Designing a minibinder for RprY

A phenylalanine, set beside a proline in a loop, marks the site on RprY, a transcriptional regulatory protein from Bacteroidota. Nearby helices contribute several leucines along with polar and charged side chains.

Target sequence: MNEKTKIFFCEDDDNLGLLLKEYLDTKGFETHLFRDGEEGLHNFEKTEYDLCILDVMMPRKDGFTLARDIRAINTMVPIIFLTAKTEKGDVLHGFEVGADDYVTKPFSLDELLARIEAILRRVKGVESKIMPYYQLGKFFFDIQKQTLTIGEKVIKLTTKESQLLSLLCSFANETLERNYALKTIWENDNYFNARSMDVYITKLRKILKEDPSLEIKNVHGKGYRLNTTLGDGVPEDLVTKI

Starting binder, 74 residues: QVDFSKIVSPDMSADQLERMLSQVFFIVQGGGGIPESDLSPEQRKALKDLDEDEVIKLAKLVLELIREKRRRNQ

The two are predicted to dock like this:
């Protein structure tokens, strides 16, 4: 099942908010409109979004404050501000909270859509392209040759094993969502491919046991995580791009 | 007292309706003047004469027309 790109949209103006939500939905997005920042934040904690569009001027919690609260939860989600302000100080405030773009009112729908698509291309491009090598604890992982080396031992991986391990490395110590991995590696998330991924996870776990600092954990109901947690519970990042 | 038939017609393509929606949406935001576009002088005059409530009604109508045009392959 292809999931629509999910947009978090906060705007207190009923007409602008509804019209923009409906327009974006006709473009294939799943747009969730919230009319104030506190309601929006509450729902942001419960749902994973691919992009945020925040009006700056909102009652109770303004867009800059909302962006700071979102960044406390998700440091990576792209944020676009909608603002009537064109003064230099307001632009600098947005960059201080980590905004990806600003759109000044009044704006055209084509302009906003182009900015959304450009941001989404950059985010998807980064996530889909992995460096050719990883140092993975004691293992040296050569993605191009599809080999894991530990000491003088060289282990050849199948293409699917290599692709899955590469993706796990790129999400080290973070949850690799099951459906994302299936779509990225198998180009769909059907039942048969989901069963195949579990087999490859089992094989990778067996190989990685030679370094006890590495562990592939199940994240119940979500997917898998390559962990580098050491004995006292303090995590360390043992995965390094070379 | 606004006649939307001078602004939109059933002959307009989905692409033409989307460009119209962009112009109307610009006005909903309180934009001064209509940007340079392929609008006719009659369309520009009719749009300029709309009050706030009428502009919003037009935007909703144009959105519905876009949805109908795109639904015809279903």
């Amino acid at each position: 099942m292809n999931e629509k790109t999910k947009i978090f949209f906060c705007e207190d103006d009923d007409n602008l908010g509804l019209l923009l939500k409906e327009y974006l939905d006709t473009k294939g997005f799943e747009t969730h409109l919230f009319r104030d920042g506190e309601e929006g934040l509450h729902n942001f904690e419960k749902t994973e979004y691919d992009l945020c569009i925040l009006d700056v001027m909102m009652p109770r919690k303004d867009g800059f404050t909302l962006a700071r609260d979102i960044r406390a939860i998700n440091t990576m989600v792209p944020i676009i501000f909608l603002t009537a302000k064109t003064e230099k100080g307001d632009v600098l405030h947005g960059f201080e909270v980590g905004a990806d773009d600003y759109v000044t009112k009044p704006f055209s729908l084509d302009e906003l859509l182009a900015r959304i698509e450009a941001i989404l291309r950059r985010v998807k491009g980064v996530e889909s392209k992995i460096m050719p090598y990883y140092q993975l604890g004691k293992f040296f992982f050569d993605i191009q040759k599809q080999t894991l080396t530990i000491g003088e031992k060289v282990i050849k991986l199948t293409t699917k094993e290599s692709q899955l391990l590469s993706l796990l490395c790129s999400f080290a110590n973070e949850t690799l969502e099951r459906n994302y991995a299936l779509k990225t590696i198998w180009e769909n998330d059907n039942y048969f491919n989901a069963r195949s991924m579990d087999v490859y996870i089992t094989k990778l776990r067996k190989i990685l046991k030679e370094d006890p600092s590495l562990e592939i954990k199940n994240v119940h109901g979500k997917g898998y995580r390559l962990n580098t947690t050491l004995g006292d519970g303090v995590p360390e990042d043992l995965v390094t791009k070379i | 007292q606004v006649d939307f038939s001078k602004i939109v017609s059933p002959d307009m393509s989905a692409d033409q309706l989307e460009r119209m929606l962009s112009q109307v949406f610009f006005i909903v935001q309180g934009g001064g003047g209509i940007p340079e576009s392929d609008l006719s002088p009659e369309q520009r005059k009719a749009l300029k004469d709309l009050d706030e409530d009428e502009v919003i009604k037009l935007a909703k109508l144009v959105l519905e027309l876009i949805r109908e045009k795109r639904r015809r392959n279903q």

Every structure and binding outcome here is computed, and nothing has been measured. Each variant is compared with the parent sequence, the best design so far. Changed residues always belong to the binder, and the partners they touch belong to the target.

1. Problem: Binder V28 rests on target L19, I56 rests on N15, and K60 grazes L19. What do V28M, I56S and K60R do? Solution: Predicted affinity is about the same, so the parent sequence stays. M28 reaches N15, L16 and L19, while S56 and R60 hydrogen-bond to N15. Binder L63 loses target Y23, so gains and losses may cancel.

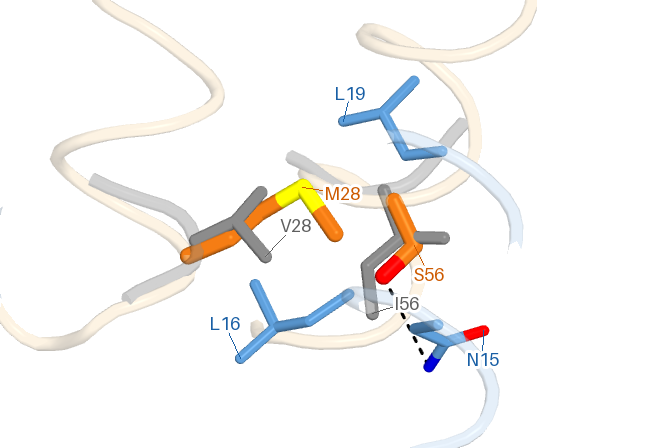
V28M and I56S near target N15, L16 and L19, with old side chains gray, new ones orange and target residues blue. Only one of the repeated predictions is pictured each time, with dashes for its possible hydrogen bonds; a bond that most other predictions lack is treated as absent in the text.

2. Problem: Q29 lies against target L16, P106 and F107 and hydrogen-bonds to the F107 backbone. I56 touches N15, and R67 forms a salt bridge with E22. How do Q29F, I56S and R67H fare? Solution: The variant is expected to be a much weaker binder. It cannot be placed reliably on the target, though losing both the hydrogen bond and the salt bridge is a plausible cause.

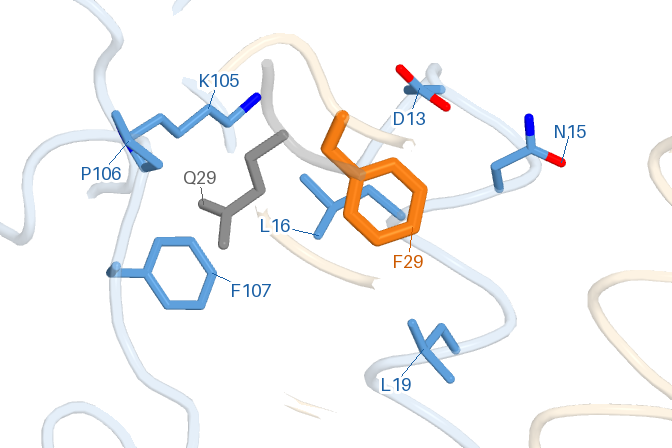
Q29F with target L16, P106 and F107.

3. Problem: What if Q29D alone replaces the glutamine bonded to the backbone of target F107? Solution: Predicted affinity decreases. D29 touches K105 and P106 but gives up L16 and F107. Aspartate is shorter and lacks glutamine's amide donor, which probably costs it the backbone bond.

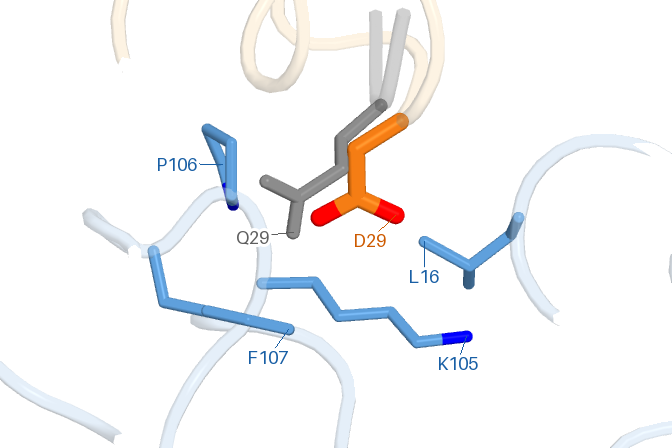
Q29D with target L16, K105, P106 and F107.

4. Problem: S22 skims target S108, L109 and D110, I56 meets N15, and L63 sits against L19, E22 and Y23. What follows from S22F, I56Y and L63Y? Solution: These changes are predicted to impair binding severely. No dependable bound arrangement emerges. The added rings may crowd the interface, but none can be blamed individually.

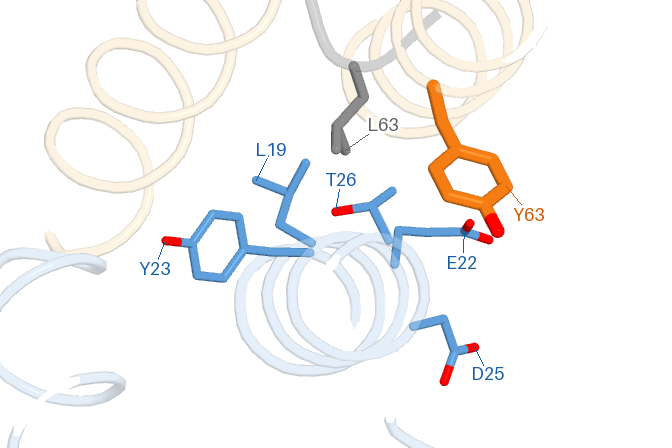
L63Y with target L19, E22 and Y23.

5. Problem: Q29 both packs against the target loop and bonds to its backbone. What does Q29I do? Solution: It is expected to reduce affinity. I29 still touches L16, P106 and F107, but its side chain cannot hydrogen-bond. Since the packing partners remain, the missing bond is the likely reason.

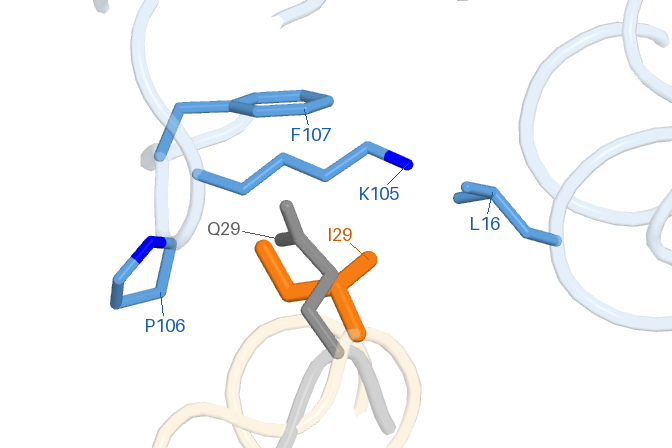
Q29I with target L16, P106 and F107.

6. Problem: S22 lies at the edge of target S108 to D110, I56 meets N15, and L63 covers L19, E22 and Y23. What about S22W, I56Y and L63E? Solution: Predicted affinity decreases sharply, and the binder's placement is uncertain. Glutamate would put a negative charge near target E22 and the nonpolar L19, and the new rings may not fit, but these are inferences.

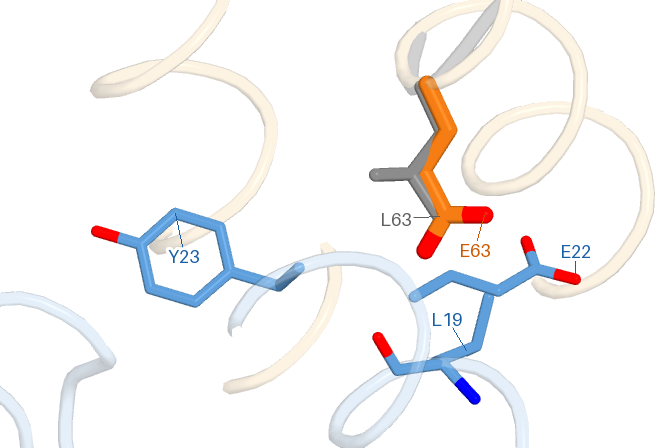
L63E, laid onto the parent sequence's pose, with target L19, E22 and Y23.

7. Problem: G31 brushes target P106, I56 touches N15, and R67 pairs with E22. How do G31L, I56H and R67L compare? Solution: Together they are predicted to weaken binding. L31 meets P106, H56 shifts to L18, and L67 meets T26. Binder F26 and V28 gain contacts, while F25 loses target L20. The new packing may not repay the lost salt bridge.

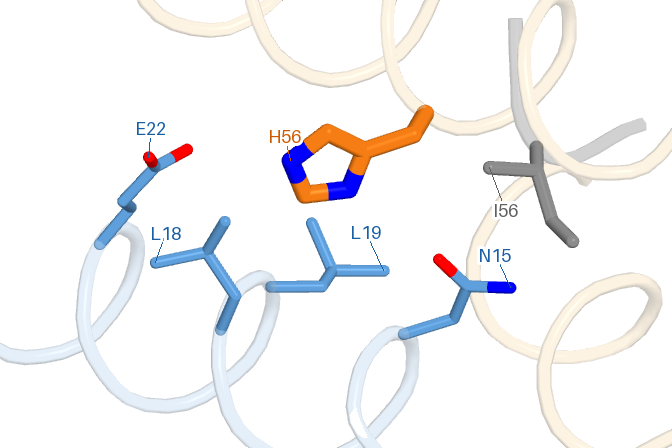
I56H with target N15, L18, L19 and E22.

8. Problem: E52 has no steady partner, I56 touches target N15, and R70 sits near the similarly charged K27. What do E52Y, I56V and R70K bring? Solution: This variant is expected to be a stronger binder and becomes the parent sequence. Y52 hydrogen-bonds to N15, and V56 keeps its contact there. K70 bonds to the T26 backbone, though it remains near K27. The new bonds probably help, but no single change can claim the credit.

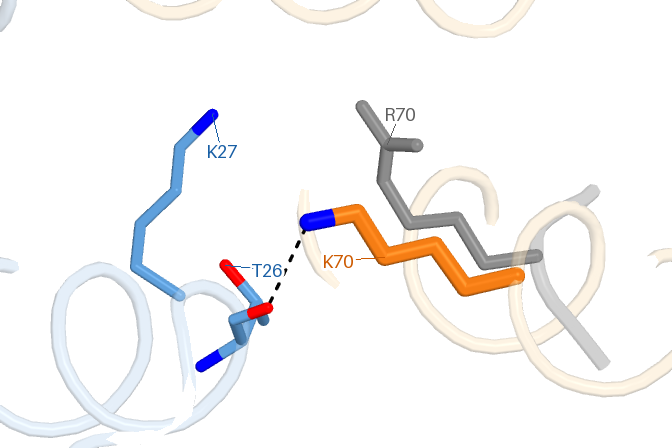
R70K with target T26 and K27.

9. Problem: F25 nestles among target L16, L19, L20, F107 and L109, F26 touches P106, and Q29 bonds to F107. What happens with F25V, F26Y and Q29Y? Solution: They are expected to reduce affinity greatly. V25 keeps only L19 and L109, and Y26 touches P106 and F107. Y29 bonds to the backbone of L16 instead of F107, and binder Y52 loses its bond to N15. Less central bulk and rearranged hydrogen bonds may both contribute.

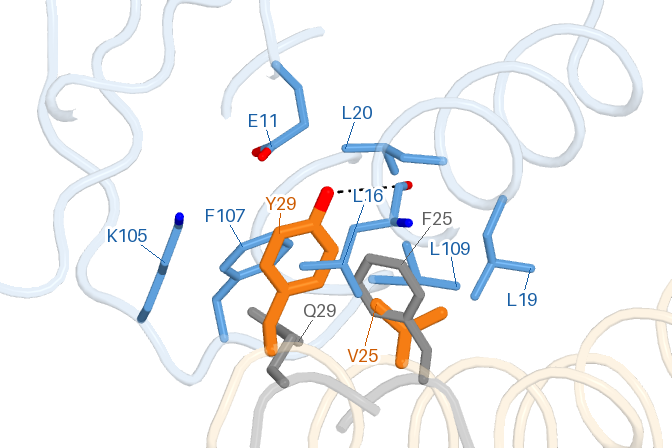
Q29Y and F25V with target L16, L19, F107 and L109.

10. Problem: F25, V28 and L63 all touch target L19, within the leucine patch. What is the effect of F25A, V28S and L63K? Solution: The changes are predicted to weaken binding greatly. The modelled complex is too uncertain to read contacts from, but small or polar side chains would presumably cover this greasy surface poorly.

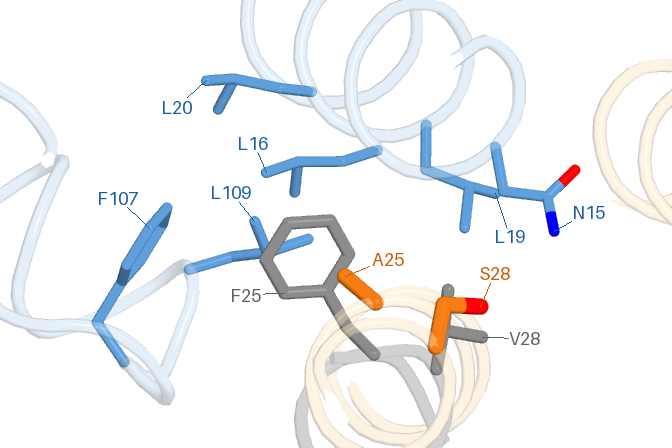
F25A and V28S with target L16, L19, L20 and L109.

11. Problem: F25 contacts target L16, L19, L20, F107 and L109. What does F25M do alone? Solution: Predicted affinity increases, and M25 is carried forward. It touches only L19, L20 and L109, while binder S22 gains packing against L109. The contacts do not readily explain the gain; perhaps flexible methionine lets the helix settle more comfortably than a rigid ring does.

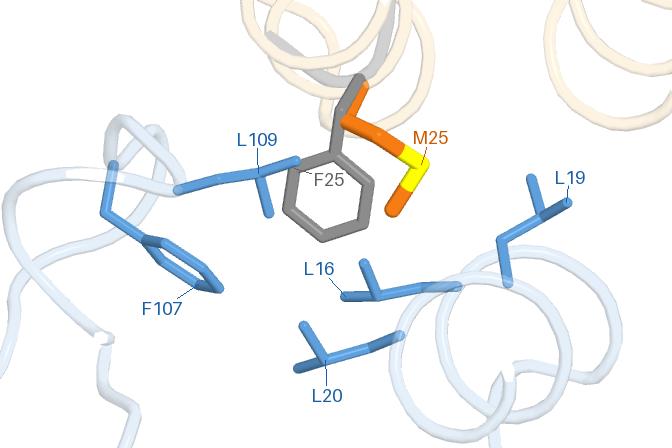
F25M with target L16, L19, L20, F107 and L109.

12. Problem: E18 forms a salt bridge with target K27, Y52 bonds to N15, and R67 now only grazes E22 and T26. How do E18W, Y52H and R67W fare? Solution: The variant is expected to be a weaker binder. W18 lies against Y23 and K27, and W67 bonds to E22 and touches target D25 and T26, but H52 hardly reaches N15. Losing the K27 bridge and the N15 bond may outweigh the added packing.

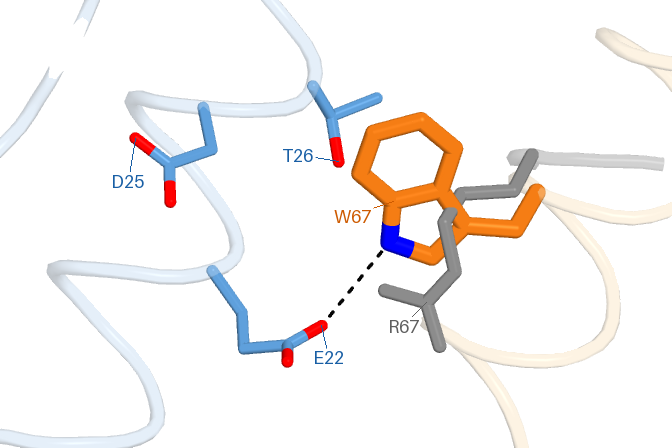
R67W with target E22, D25 and T26.

13. Problem: S22 touches target L109 and bonds to its backbone, while G33 and L65 have no lasting target contact. What comes of S22N, G33I and L65Y? Solution: They are predicted to improve binding, and all join the parent sequence. N22 keeps the backbone bond and packs against S108, while I33 and Y65 still lack steady partners. Asparagine may fit better, but indirect effects of the other changes cannot be excluded.

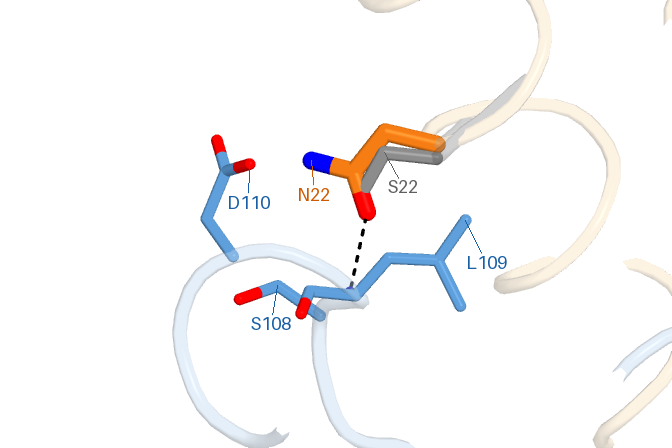
S22N with target S108, L109 and D110.

14. Problem: F26 rests on target P106 and F107, whereas K6 and R44 make no regular contact. What do K6R, F26Y and R44L do? Solution: Predicted affinity is essentially unchanged, and the parent sequence is kept. Y26 has the same partners, suggesting that the ring does the work and the hydroxyl adds little. R6 and L44 gain no partners.

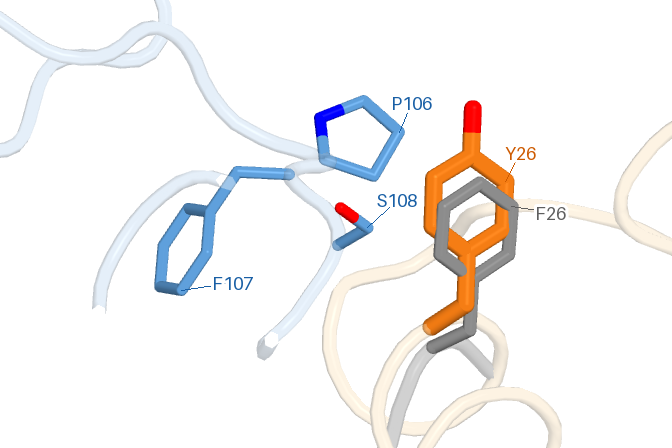
F26Y with target P106, F107 and S108.

15. Problem: E18 pairs with target K27, F26 covers P106 and F107, and Q29 bonds to the F107 backbone. What about E18D, F26L and Q29W? Solution: A much weaker binder is expected. D18 keeps the salt bridge, but L26 loses F107. W29 packs along L16 and the loop without the backbone bond, and binder Y52 loses packing on N15. A poorer hold on the loop is the likely cause.

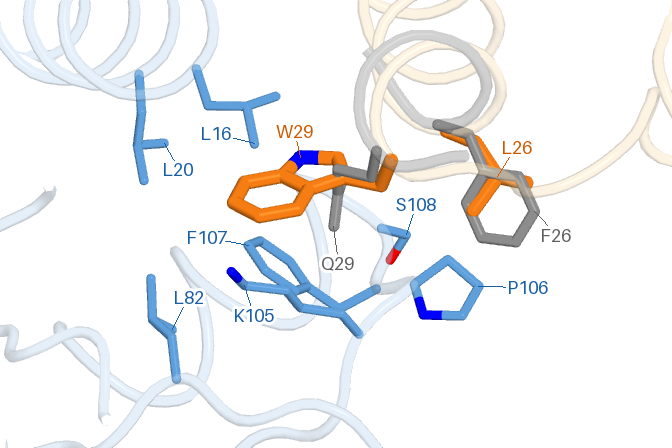
Q29W and F26L with target L16, K105, P106 and F107.

16. Problem: F26 and Q29 meet target P106 and F107, while L63 spans L19, E22 and Y23. What follows from F26I, Q29I and L63V? Solution: Predicted affinity decreases steeply. I26 moves to S108, I29 packs without the backbone bond, and V63 retains only E22. Binder Y52 also lets go of N15, so the damage seems spread over both contacting helices.

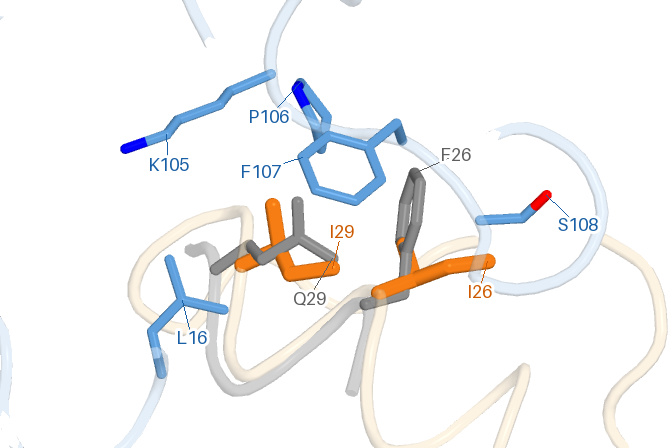
Q29I and F26I with target L16, P106, F107 and S108.

17. Problem: E18 forms a salt bridge with target K27. What does E18D do by itself? Solution: Predicted binding holds level, so the change is not adopted. D18 still pairs with K27, suggesting that either acid serves and that the drop in variant 15 comes mainly from its other changes.

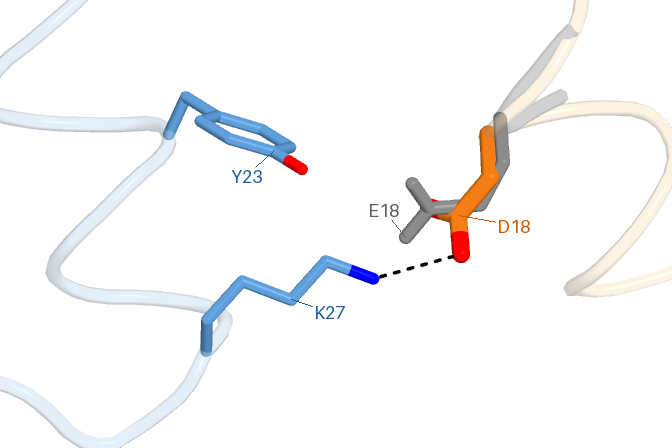
E18D with target Y23 and K27.

The best design is variant 13, which carries S22N, F25M, G33I, E52Y, I56V, L65Y and R70K. It is expected to be a much stronger binder than the start, and its interface is predicted with confidence.

Final sequence: QVDFSKIVSPDMSADQLERMLNQVMFIVQGGGIIPESDLSPEQRKALKDLDYDEVVKLAKLVLEYIREKKRRNQ

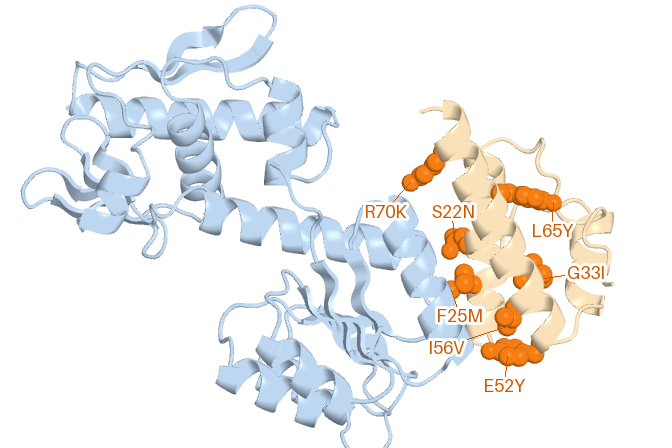
The final complex, with the target pale blue, the binder pale orange and side chains that differ from the start as orange spheres.

On the binder's first helix, the predictions favor glutamine at 29, bonded to the backbone of target F107; every variant replacing it fares worse. They prefer methionine to phenylalanine at 25, against the target's leucines. Other favored features are an aromatic ring at 26 over P106 and F107, a small polar residue at 22 for the L109 backbone, and an acid at 18 opposite K27.

On the third helix, where the evidence comes from combined changes, the predictions favor leucine at 63 over target L19 and Y23, tyrosine at 52 with valine at 56 beside N15, arginine at 67 near E22, and lysine at 70 by T26. They disfavor combinations that put bulky rings at binder positions 22 and 56, strip nonpolar cover from the leucine patch, or trade hydrogen bonds and salt bridges for extra packing.